# Reading a designed helical binder against a VapC toxin, substitution by substitution

## Which surface does the binder cover?

The target is a VapC family toxin from an Acidimicrobiales bacterium, and the binder is a 65-residue miniprotein. The binder lies over a patch where a tryptophan-bearing strand sits among greasy, acidic and arginine side chains, bordered by a proline-containing loop. Everything below, structures and binding effects alike, comes from computer prediction, and none of it is an experimental finding.

Target sequence: MSGGLLYVDTSALLRRYVAAPHRLMVVEAMEATSVWVASTLTRTEILLALQEVVVSPEQLSVLWATVRGEWDAFWEVPIDQRCLNRAVDIGGQFGLGTIDALQLAAADRLPRPARFLTLERQQIPAAAELGFEVISALDATQ

Starting binder sequence: RGLIDPEDQELFLKFARKKGKKVSKKDPGKAKRLAELLEEMASAIESGDSEAFNEAAEEFLEVVS

Backbone model:
Amino acid sequence: MSGGLLYVDTSALLRRYVAAPHRLMVVEAMEATSVWVASTLTRTEILLALQEVVVSPEQLSVLWATVRGEWDAFWEVPIDQRCLNRAVDIGGQFGLGTIDALQLAAADRLPRPARFLTLERQQIPAAAELGFEVISALDATQ
Amino acid sequence: RGLIDPEDQELFLKFARKKGKKVSKKDPGKAKRLAELLEEMASAIESGDSEAFNEAAEEFLEVVS
């Protein structure tokens, strides 16, 4: 197994921090790779998503600290003008909404081979066409 | 062939310096080779040699895995 690069979409990354379906698959995929990649958009999305689902202020504070601490280990891809321009091309090509297109545009900057971890069905065909090995608990068709 | 775009070389090197520091602390036996590869990547950026950059980056990713 030489896939040392794993781009982690927000939908999947959230499962690392909360008890939710497909958590085991996400944790196993991440632990099987040595380099985790995500966009700066993903960091914001995760922190906001935790705020929405976690009721206890104490637990939220702990989870936010955990995310911020682990984030230091990520190869963080910026949402710069190049990413924004690429997302327009990808979104138009695959019929994707803005957030999905931005995730794929960020991932597209990675050298291949690389893996793409997601729980968003609409991302799967695009990621595969862009040359990623897609890891998901979901099928692109259902 | 998977290649890091020249426009992203500085971004990757910034990440590689952080990753190399962490791996070197956990596995001192890798520290010398990681330092050499980081220097090779930096030198390749200065000289505009993208092929040399990508070769060093590929090995870096193997060493840290």
């Amino acid at each position: 197994m030489s896939g040392g690069l794993l781009y982690v979409d927000t939908s999947a990354l959230l499962r690392r921090y909360v008890a939710a379906p497909h958590r085991l698959m996400v944790v196993e995929a991440m632990e099987a790779t040595s380099v985790w990649v995500a966009s700066t958009l993903t960091r914001t999305e995760i922190l906001l998503a935790l705020q929405e689902v976690v009721v206890s202020p104490e637990q939220l504070s702990v989870l936010w600290a955990t995310v911020r601490g682990e984030w230091d280990a990520f190869w963080e891809v910026p949402i710069d003008q190049r990413c924004l321009n690429r997302a327009v091309d990808i979104g138009g090509q695959f019929g994707l909404g803005t957030i999905d297109a931005l995730q794929l545009a960020a991932a597209d900057r990675l050298p291949r081979p690389a893996r793409f971890l997601t729980l968003e069905r609409q991302q799967i065909p695009a990621a595969a066409e862009l040359g990623f090995e897609v890891i998901s608990a979901l099928d692109a068709t259902q | 062939r998977g290649l890091i775009d020249p426009e992203d070389q500085e971004l990757f090197l910034k990440f590689a310096r952080k990753k190399g520091k962490k791996v070197s602390k956990k596995d001192p036996g890798k520290a010398k080779r990681l330092a050499e590869l980081l220097e090779e990547m930096a030198s390749a950026i200065e000289s505009g040699d993208s092929e040399a950059f990508n070769e060093a980056a590929e090995e870096f990713l193997e060493v840290v895995s």

In the starting model, Phe12 and Phe15 on the binder's first helix rest against target Trp75, and Phe15 also reaches Val35 and Phe74. Binder Asp5, Glu7 and Asp8 form salt bridges with target Arg82, and Asp8 adds one with Arg109. Binder Lys22 pairs with target Asp72. Leu61, on the third helix, meets target Leu5, while Ile4 touches Pro111.

Each variant is compared with the parent, meaning the best design so far. A substitution is carried forward only when its variant becomes the new parent.

## K19R/S65A

After K19R on the first helix and S65A in the C-terminal loop, does the binder bind the target more or less avidly?

Result: Less avidly, the model predicts; the parent stays. Arg19 keeps Lys19's hydrogen bond to the backbone of target Ser34, and residue 65 makes only slight contact with Ser34 before and after. Glu7 loses some of its contact with target Arg82, but that hardly explains the drop, and the two substitutions cannot be separated here.

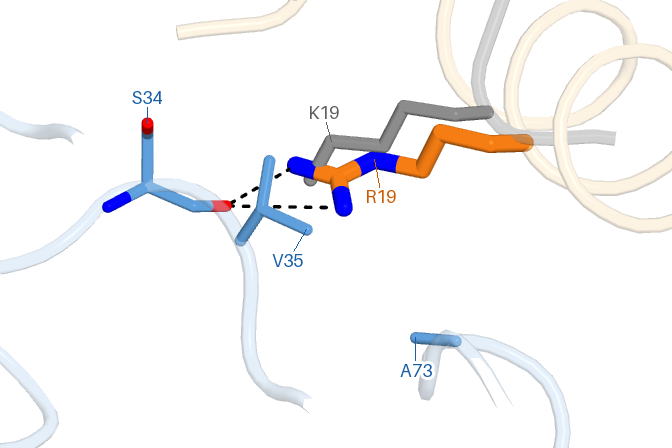
K19R in close-up, with the old side chain gray, the new one orange, and target Ser34, Val35 and Ala73 blue. Here and below, any dashes link polar atoms that lie close in one sampled model; a bond that most other predictions lack is treated as absent in the text.

## K22R

Would you expect K22R, on the first helix, to loosen this binder's hold on the target?

Result: No, the predicted hold is about unchanged, and the parent stays. Lys22 forms a salt bridge with target Asp72; Arg22 keeps it and also leans on Ala73. Both side chains are positively charged, which probably is what matters beside an aspartate.

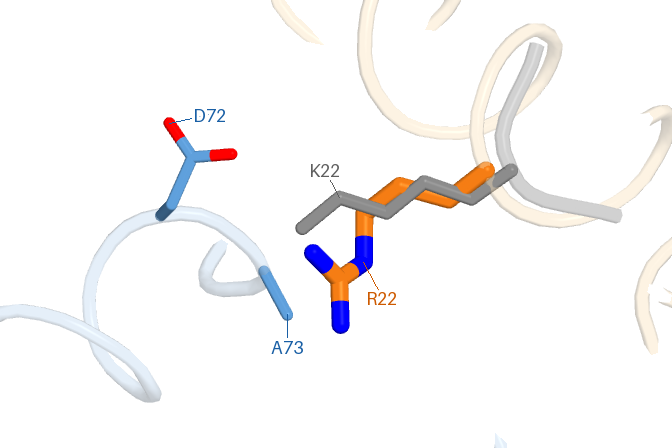
K22R in close-up, with target Asp72 and Ala73.

## G2I/L3R/L11Y/K19Q

Is this binder a worse binder after G2I and L3R in the first loop, plus L11Y and K19Q on the first helix, than the parent is?

Result: Yes, it is predicted to bind worse, so the parent stays. Ile2 gains contact with target Pro111, Arg3 touches it as lightly as Leu3 did, and Tyr11 still covers Pro78 as Leu11 did. Gln19, however, gives up the hydrogen bond to the Ser34 backbone, and the unchanged Lys22 loses its salt bridge with Asp72. Those lost polar contacts may outweigh the gain, though no single substitution can be blamed.

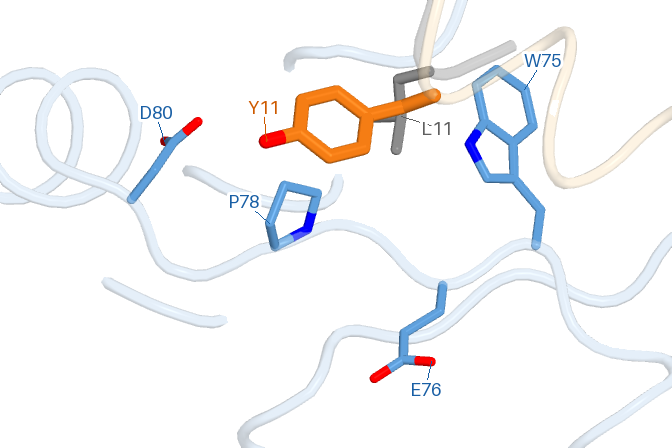
L11Y in close-up, with target Trp75, Glu76, Pro78 and Asp80.

## R1H/L3H/E7D/F15L

Are R1H and L3H in the first loop, with E7D and F15L on the first helix, tolerated without loss of affinity?

Result: Yes, with predicted affinity about unchanged; the parent stays. His1 and His3 touch the Pro111 and Arg112 loop only lightly, much as before. Asp7 keeps the salt bridge with target Arg82. Leu15 holds on to Trp75 but drops Val35 and Phe74, and Lys18 loses its hydrogen bond to the Asp72 backbone. New contacts from Asp8 and Leu11 to Arg109, and from Phe12 to Pro111, may offset these losses.

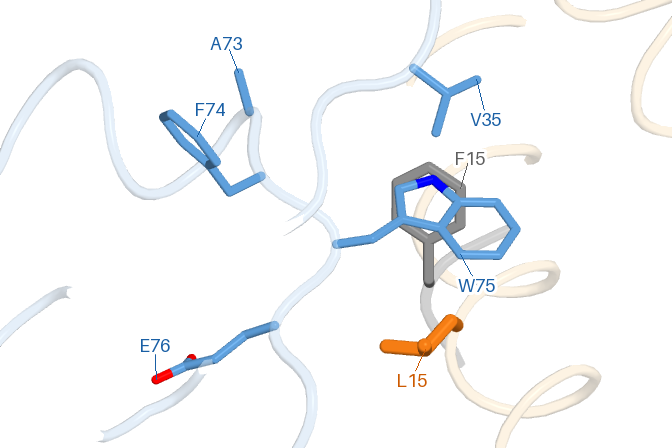
F15L in close-up, with target Val35, Ala73, Phe74, Trp75 and Glu76.

## E7M/L11F/F12M/F15M

After E7M, L11F, F12M and F15M, all on the first helix, does the binder bind more or less avidly?

Result: Far less avidly, by prediction; the parent stays. The model no longer places the binder with confidence, so the new contacts cannot be read. At stake are Glu7's salt bridge with target Arg82, Leu11's contact with Pro78, and the cover that Phe12 and Phe15 give Trp75. Losing a charge and two aromatic rings together plausibly hurts, but the shares are unknown.

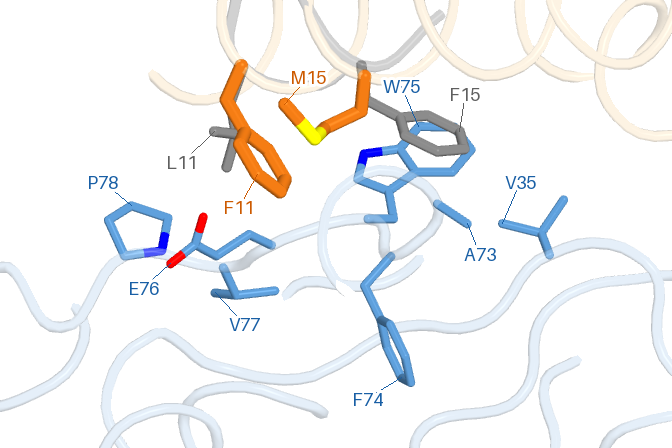
L11F and F15M in close-up, with target Val35, Ala73, Phe74, Trp75, Glu76, Val77 and Pro78.

## F15I

Would you expect F15I, on the first helix, to loosen the hold on the target?

Result: Yes, the predicted hold loosens greatly, and the parent stays. Phe15 touches target Val35, Phe74 and Trp75; with Ile15 the model finds no dependable placement. This substitution stands alone, so the loss belongs to it. Isoleucine is greasy but smaller and not aromatic, and probably replaces the ring poorly.

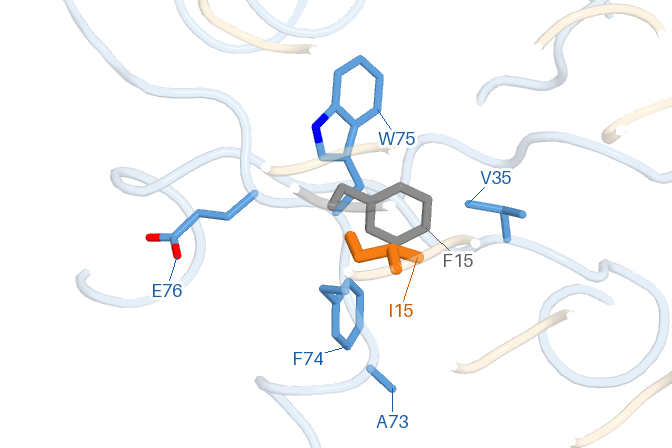
F15I in close-up, with target Val35, Ala73, Phe74, Trp75 and Glu76.

## D5I

Is this binder a worse binder after D5I, in the first loop, than the parent is?

Result: Yes, it is predicted to bind worse, and the parent stays. Asp5 forms a salt bridge with target Arg82. Ile5 still lies against that arginine but has no charge to offer it, which likely accounts for the loss.

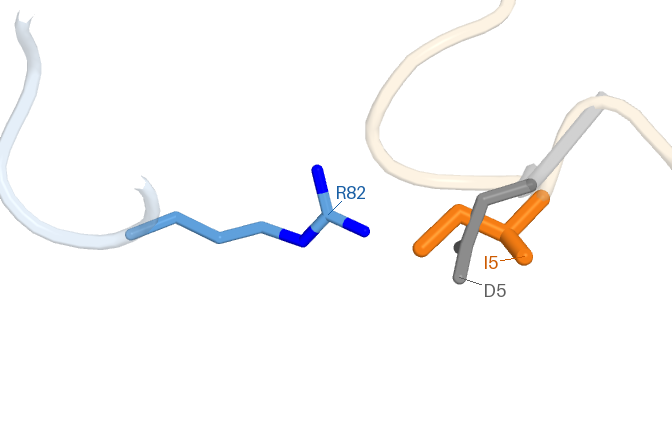
D5I in close-up, with target Arg82.

## F12D

Is F12D, on the first helix, tolerated without loss of affinity?

Result: No, much of the predicted affinity is lost, and the parent stays. Phe12 rests on target Trp75, and with Asp12 the model has no trustworthy pose. A small charged group is probably a poor partner for a large aromatic surface.

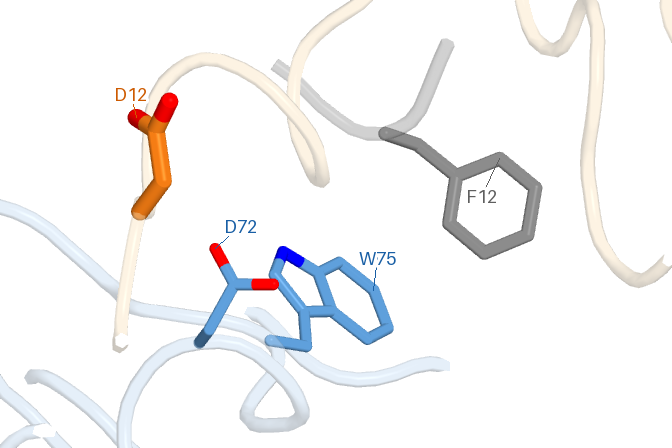
F12D, with the variant laid onto the earlier design's pose, near target Asp72 and Trp75.

## G2A/D5E

After G2A and D5E, both in the first loop, does the binder bind more or less avidly?

Result: Less avidly, it seems from the prediction; the parent stays. Asp5 had a salt bridge with target Arg82, whereas Glu5 makes no lasting contact, despite carrying the same charge. Ala2 also loses Gly2's light touch on Pro111 and Arg112, while Leu3 gains contact with Pro111. The longer acid may suit this spot less well, but G2A could contribute.

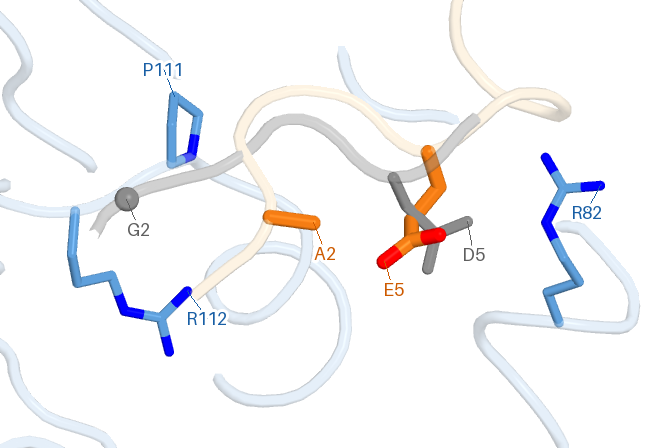
D5E and G2A in close-up, with target Arg82, Pro111 and Arg112.

## D8A/K18Y/K19R/L61F

Would you expect D8A, K18Y and K19R on the first helix, with L61F on the third, to loosen the hold?

Result: Yes, the predicted hold loosens greatly, and the parent stays. The variant's pose is too uncertain to read. In the parent, Asp8 pairs with target Arg82 and Arg109, Lys18 hydrogen-bonds to the Asp72 backbone, and Leu61 meets Leu5. D8A removes a charge and L61F adds bulk, either of which might hurt, but nothing here isolates them.

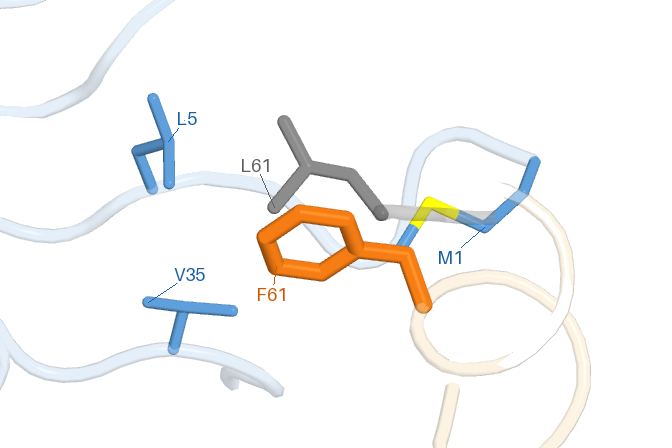
L61F in close-up, with target Met1, Leu5 and Val35.

## L3I/E7T/F15P/K18R

Is this binder a worse binder after L3I in the first loop, plus E7T, F15P and K18R on the first helix, than the parent is?

Result: Yes, far worse by prediction, and the parent stays. Again the model settles on no reliable pose. E7T removes the charge that pairs with target Arg82, and F15P removes the ring against Val35, Phe74 and Trp75. Proline also tends to disrupt helices, so F15P is a likely culprit, though not a proven one.

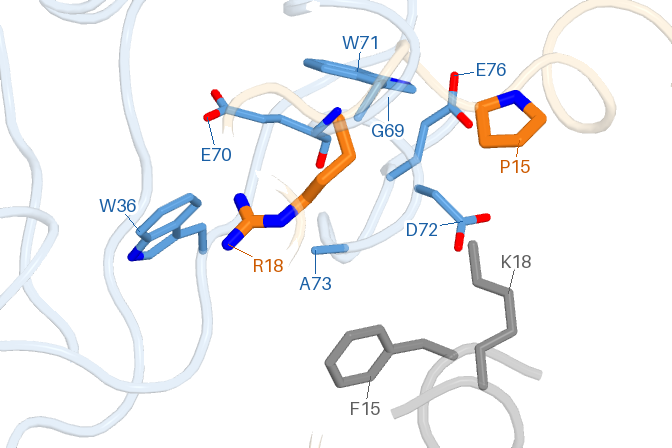
F15P and K18R, with the variant laid onto the earlier design's pose, near target Trp36, Gly69, Glu70, Trp71, Asp72, Ala73 and Glu76.

## D8S/K19R/E58Q/L61A

Are D8S and K19R on the first helix, with E58Q and L61A on the third, tolerated without loss of affinity?

Result: Yes, and predicted affinity even improves; all four are carried forward in a new parent. Ser8 trades Asp8's salt bridges for a hydrogen bond to target Arg109, and Arg19 keeps the bond to the Ser34 backbone. Gln58, where Glu58 had no steady contact, hydrogen-bonds to the backbone of Arg112 and Pro113. Ala61 gives up Leu61's contact with Leu5 but sits on Gly4, and its own backbone bonds to Ser34. The binder also shifts, letting Asn54 reach the Arg112 backbone. The new third-helix contacts may drive the gain, but the credit is shared.

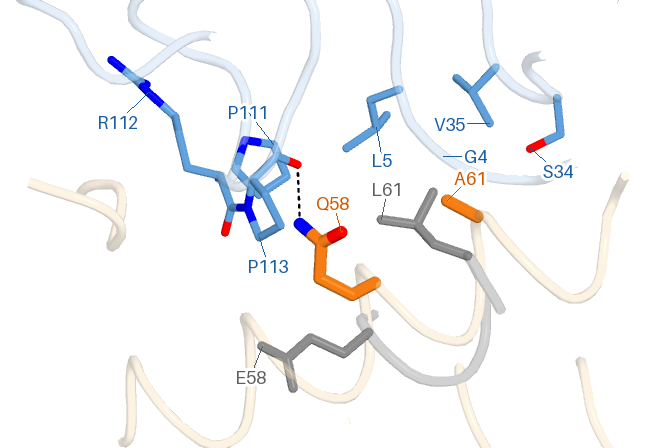
L61A and E58Q in close-up, with target Gly4, Leu5, Ser34, Val35, Pro111, Arg112 and Pro113.

## I4E/F15I/N54Y/Q58Y

After I4E in the first loop, F15I on the first helix, and N54Y and Q58Y on the third, does the binder bind more or less avidly?

Result: Far less avidly, the model predicts; the parent stays. No confident placement survives. Ile4 had lain against target Leu110 and Pro111, Phe15 against Val35 and Trp75, and Asn54 and Gln58 had bonded to the loop's backbone. F15I was very damaging alone in the starting design, so it may weigh heavily here too.

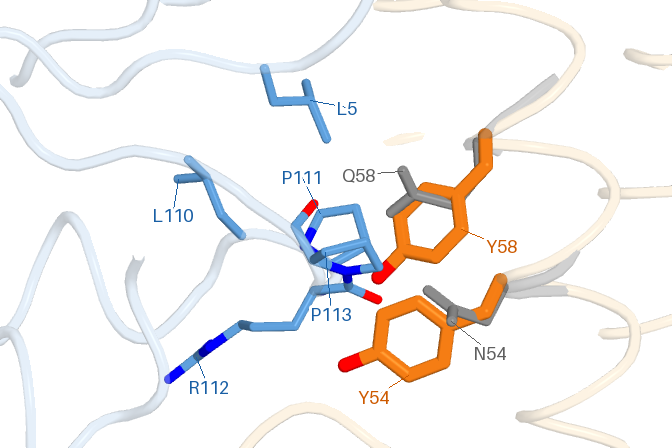
Q58Y and N54Y, with the variant laid onto the earlier design's pose, near target Leu5, Leu110, Pro111, Arg112 and Pro113.

## S65A

Would you expect S65A, in the C-terminal loop, to loosen the hold on the target?

Result: No, the predicted hold is about unchanged, and the parent stays. Ser65 rests on target Ser34, while Ala65 only brushes Met1, Gly3 and Ser34. The contact is probably too peripheral to matter much.

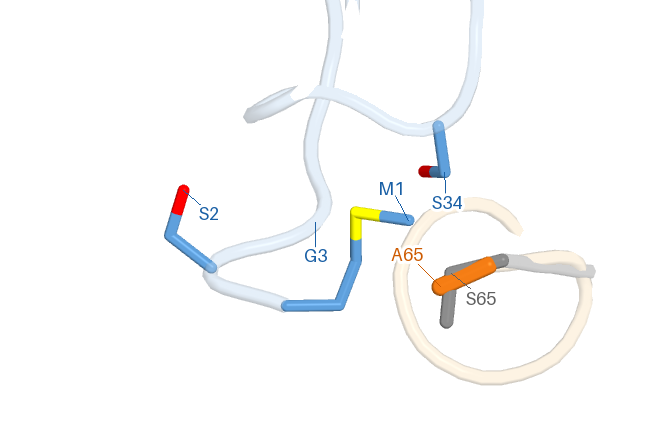
S65A in close-up, with target Met1, Ser2, Gly3 and Ser34.

## R19T

Is this binder a worse binder after R19T, on the first helix, than the parent is?

Result: No, it is predicted to bind better, and R19T is carried forward. Arg19 had bonded to the Ser34 backbone; Thr19 instead hydrogen-bonds to target Trp75 and rests against it. Ala16 now meets Trp75 as well, and Phe15 exchanges Val35 for Glu76. A smaller side chain perhaps lets the helix use the tryptophan more fully.

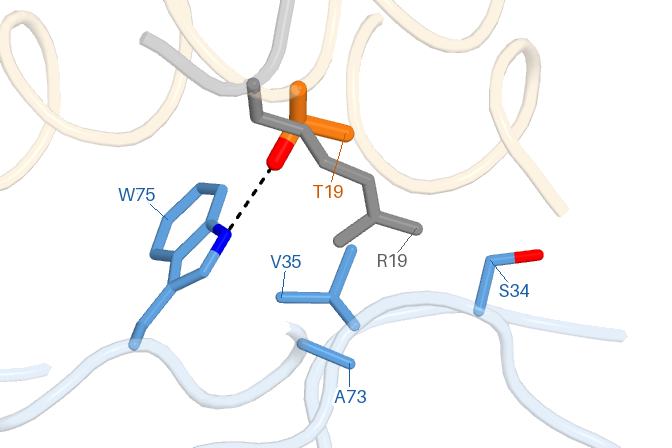
R19T in close-up, with target Ser34, Val35, Ala73 and Trp75.

## I4L/E7D/F15L/S50N

Are I4L in the first loop, E7D and F15L on the first helix, and S50N on the third tolerated without loss of affinity?

Result: No, much of the predicted affinity is lost, and the parent stays. Leu4 keeps target Leu110 and Pro111 and adds Arg109, Asp7 pairs with both Arg82 and Arg109, and residue 50 has no steady contact either way. Leu15 keeps Trp75 but loses Glu76. These contacts do not explain so large a drop.

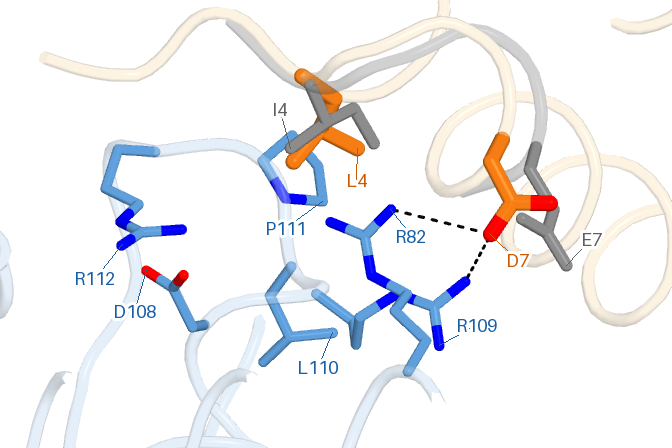
I4L and E7D in close-up, with target Arg82, Asp108, Arg109, Leu110, Pro111 and Arg112.

## F15Y/S65A

After F15Y on the first helix and S65A in the C-terminal loop, does the binder bind more or less avidly?

Result: More avidly, by prediction, and both substitutions are carried forward. Tyr15 keeps Phe15's contacts with target Trp75 and Glu76, and Ala65 stays at the edge near Ser2, Gly3 and Ser34. Glu7 is also no longer close to the like-charged Asp80. Tyrosine keeps the ring and adds a polar group, which may help. S65A alone changed little in an earlier parent, hinting that F15Y matters more, without proving it.

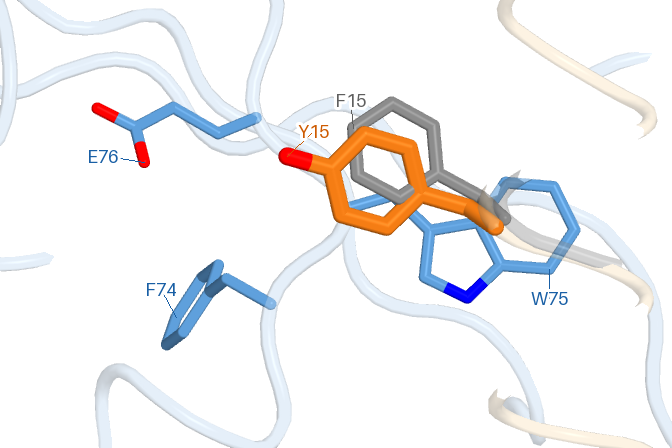
F15Y in close-up, with target Phe74, Trp75 and Glu76.

## Which design comes out best?

This last parent is the overall best, predicted to bind far better than the start. It carries D8S, F15Y, K19T, E58Q, L61A and S65A.

Final binder sequence: RGLIDPESQELFLKYARKTGKKVSKKDPGKAKRLAELLEEMASAIESGDSEAFNEAAQEFAEVVA

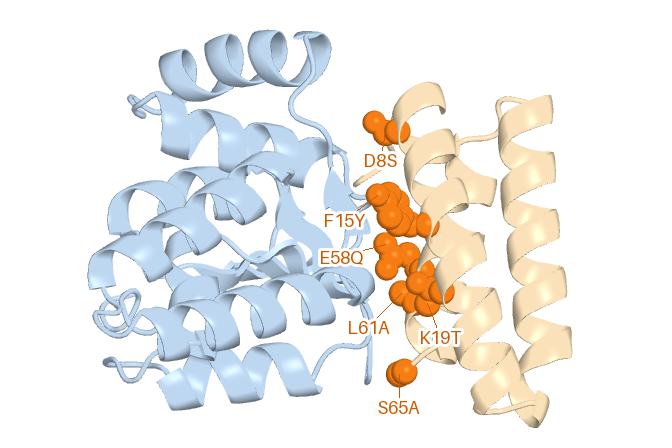
The whole final complex, with the target pale blue, the binder pale orange, and side chains that differ from the start shown as orange spheres.

## What does this target want from a binder?

The predictions favor an aromatic surface against target Trp75. Phe12 should not become aspartate, and position 15 favors phenylalanine or tyrosine: isoleucine fails alone, while leucine gives mixed results in combinations. Threonine at 19 suits the same tryptophan better than arginine does.

Near target Arg82, they favor acids at 5 and 7. Aspartate at 5 beats isoleucine; glutamate looks poorer, though it was tried alongside G2A. At 7, uncharged replacements appear only in failing combinations. Position 22 wants a positive charge for Asp72, and lysine and arginine serve about equally.

On the third helix, Asn54 and Gln58 reach the backbone of the Arg112 loop, and a small Ala61 fits beside Gly4. Ser8 meets Arg109. Support for Ser8, Gln58 and Ala61 comes from one combined variant, so their separate worth remains open. Position 65 seems to matter little.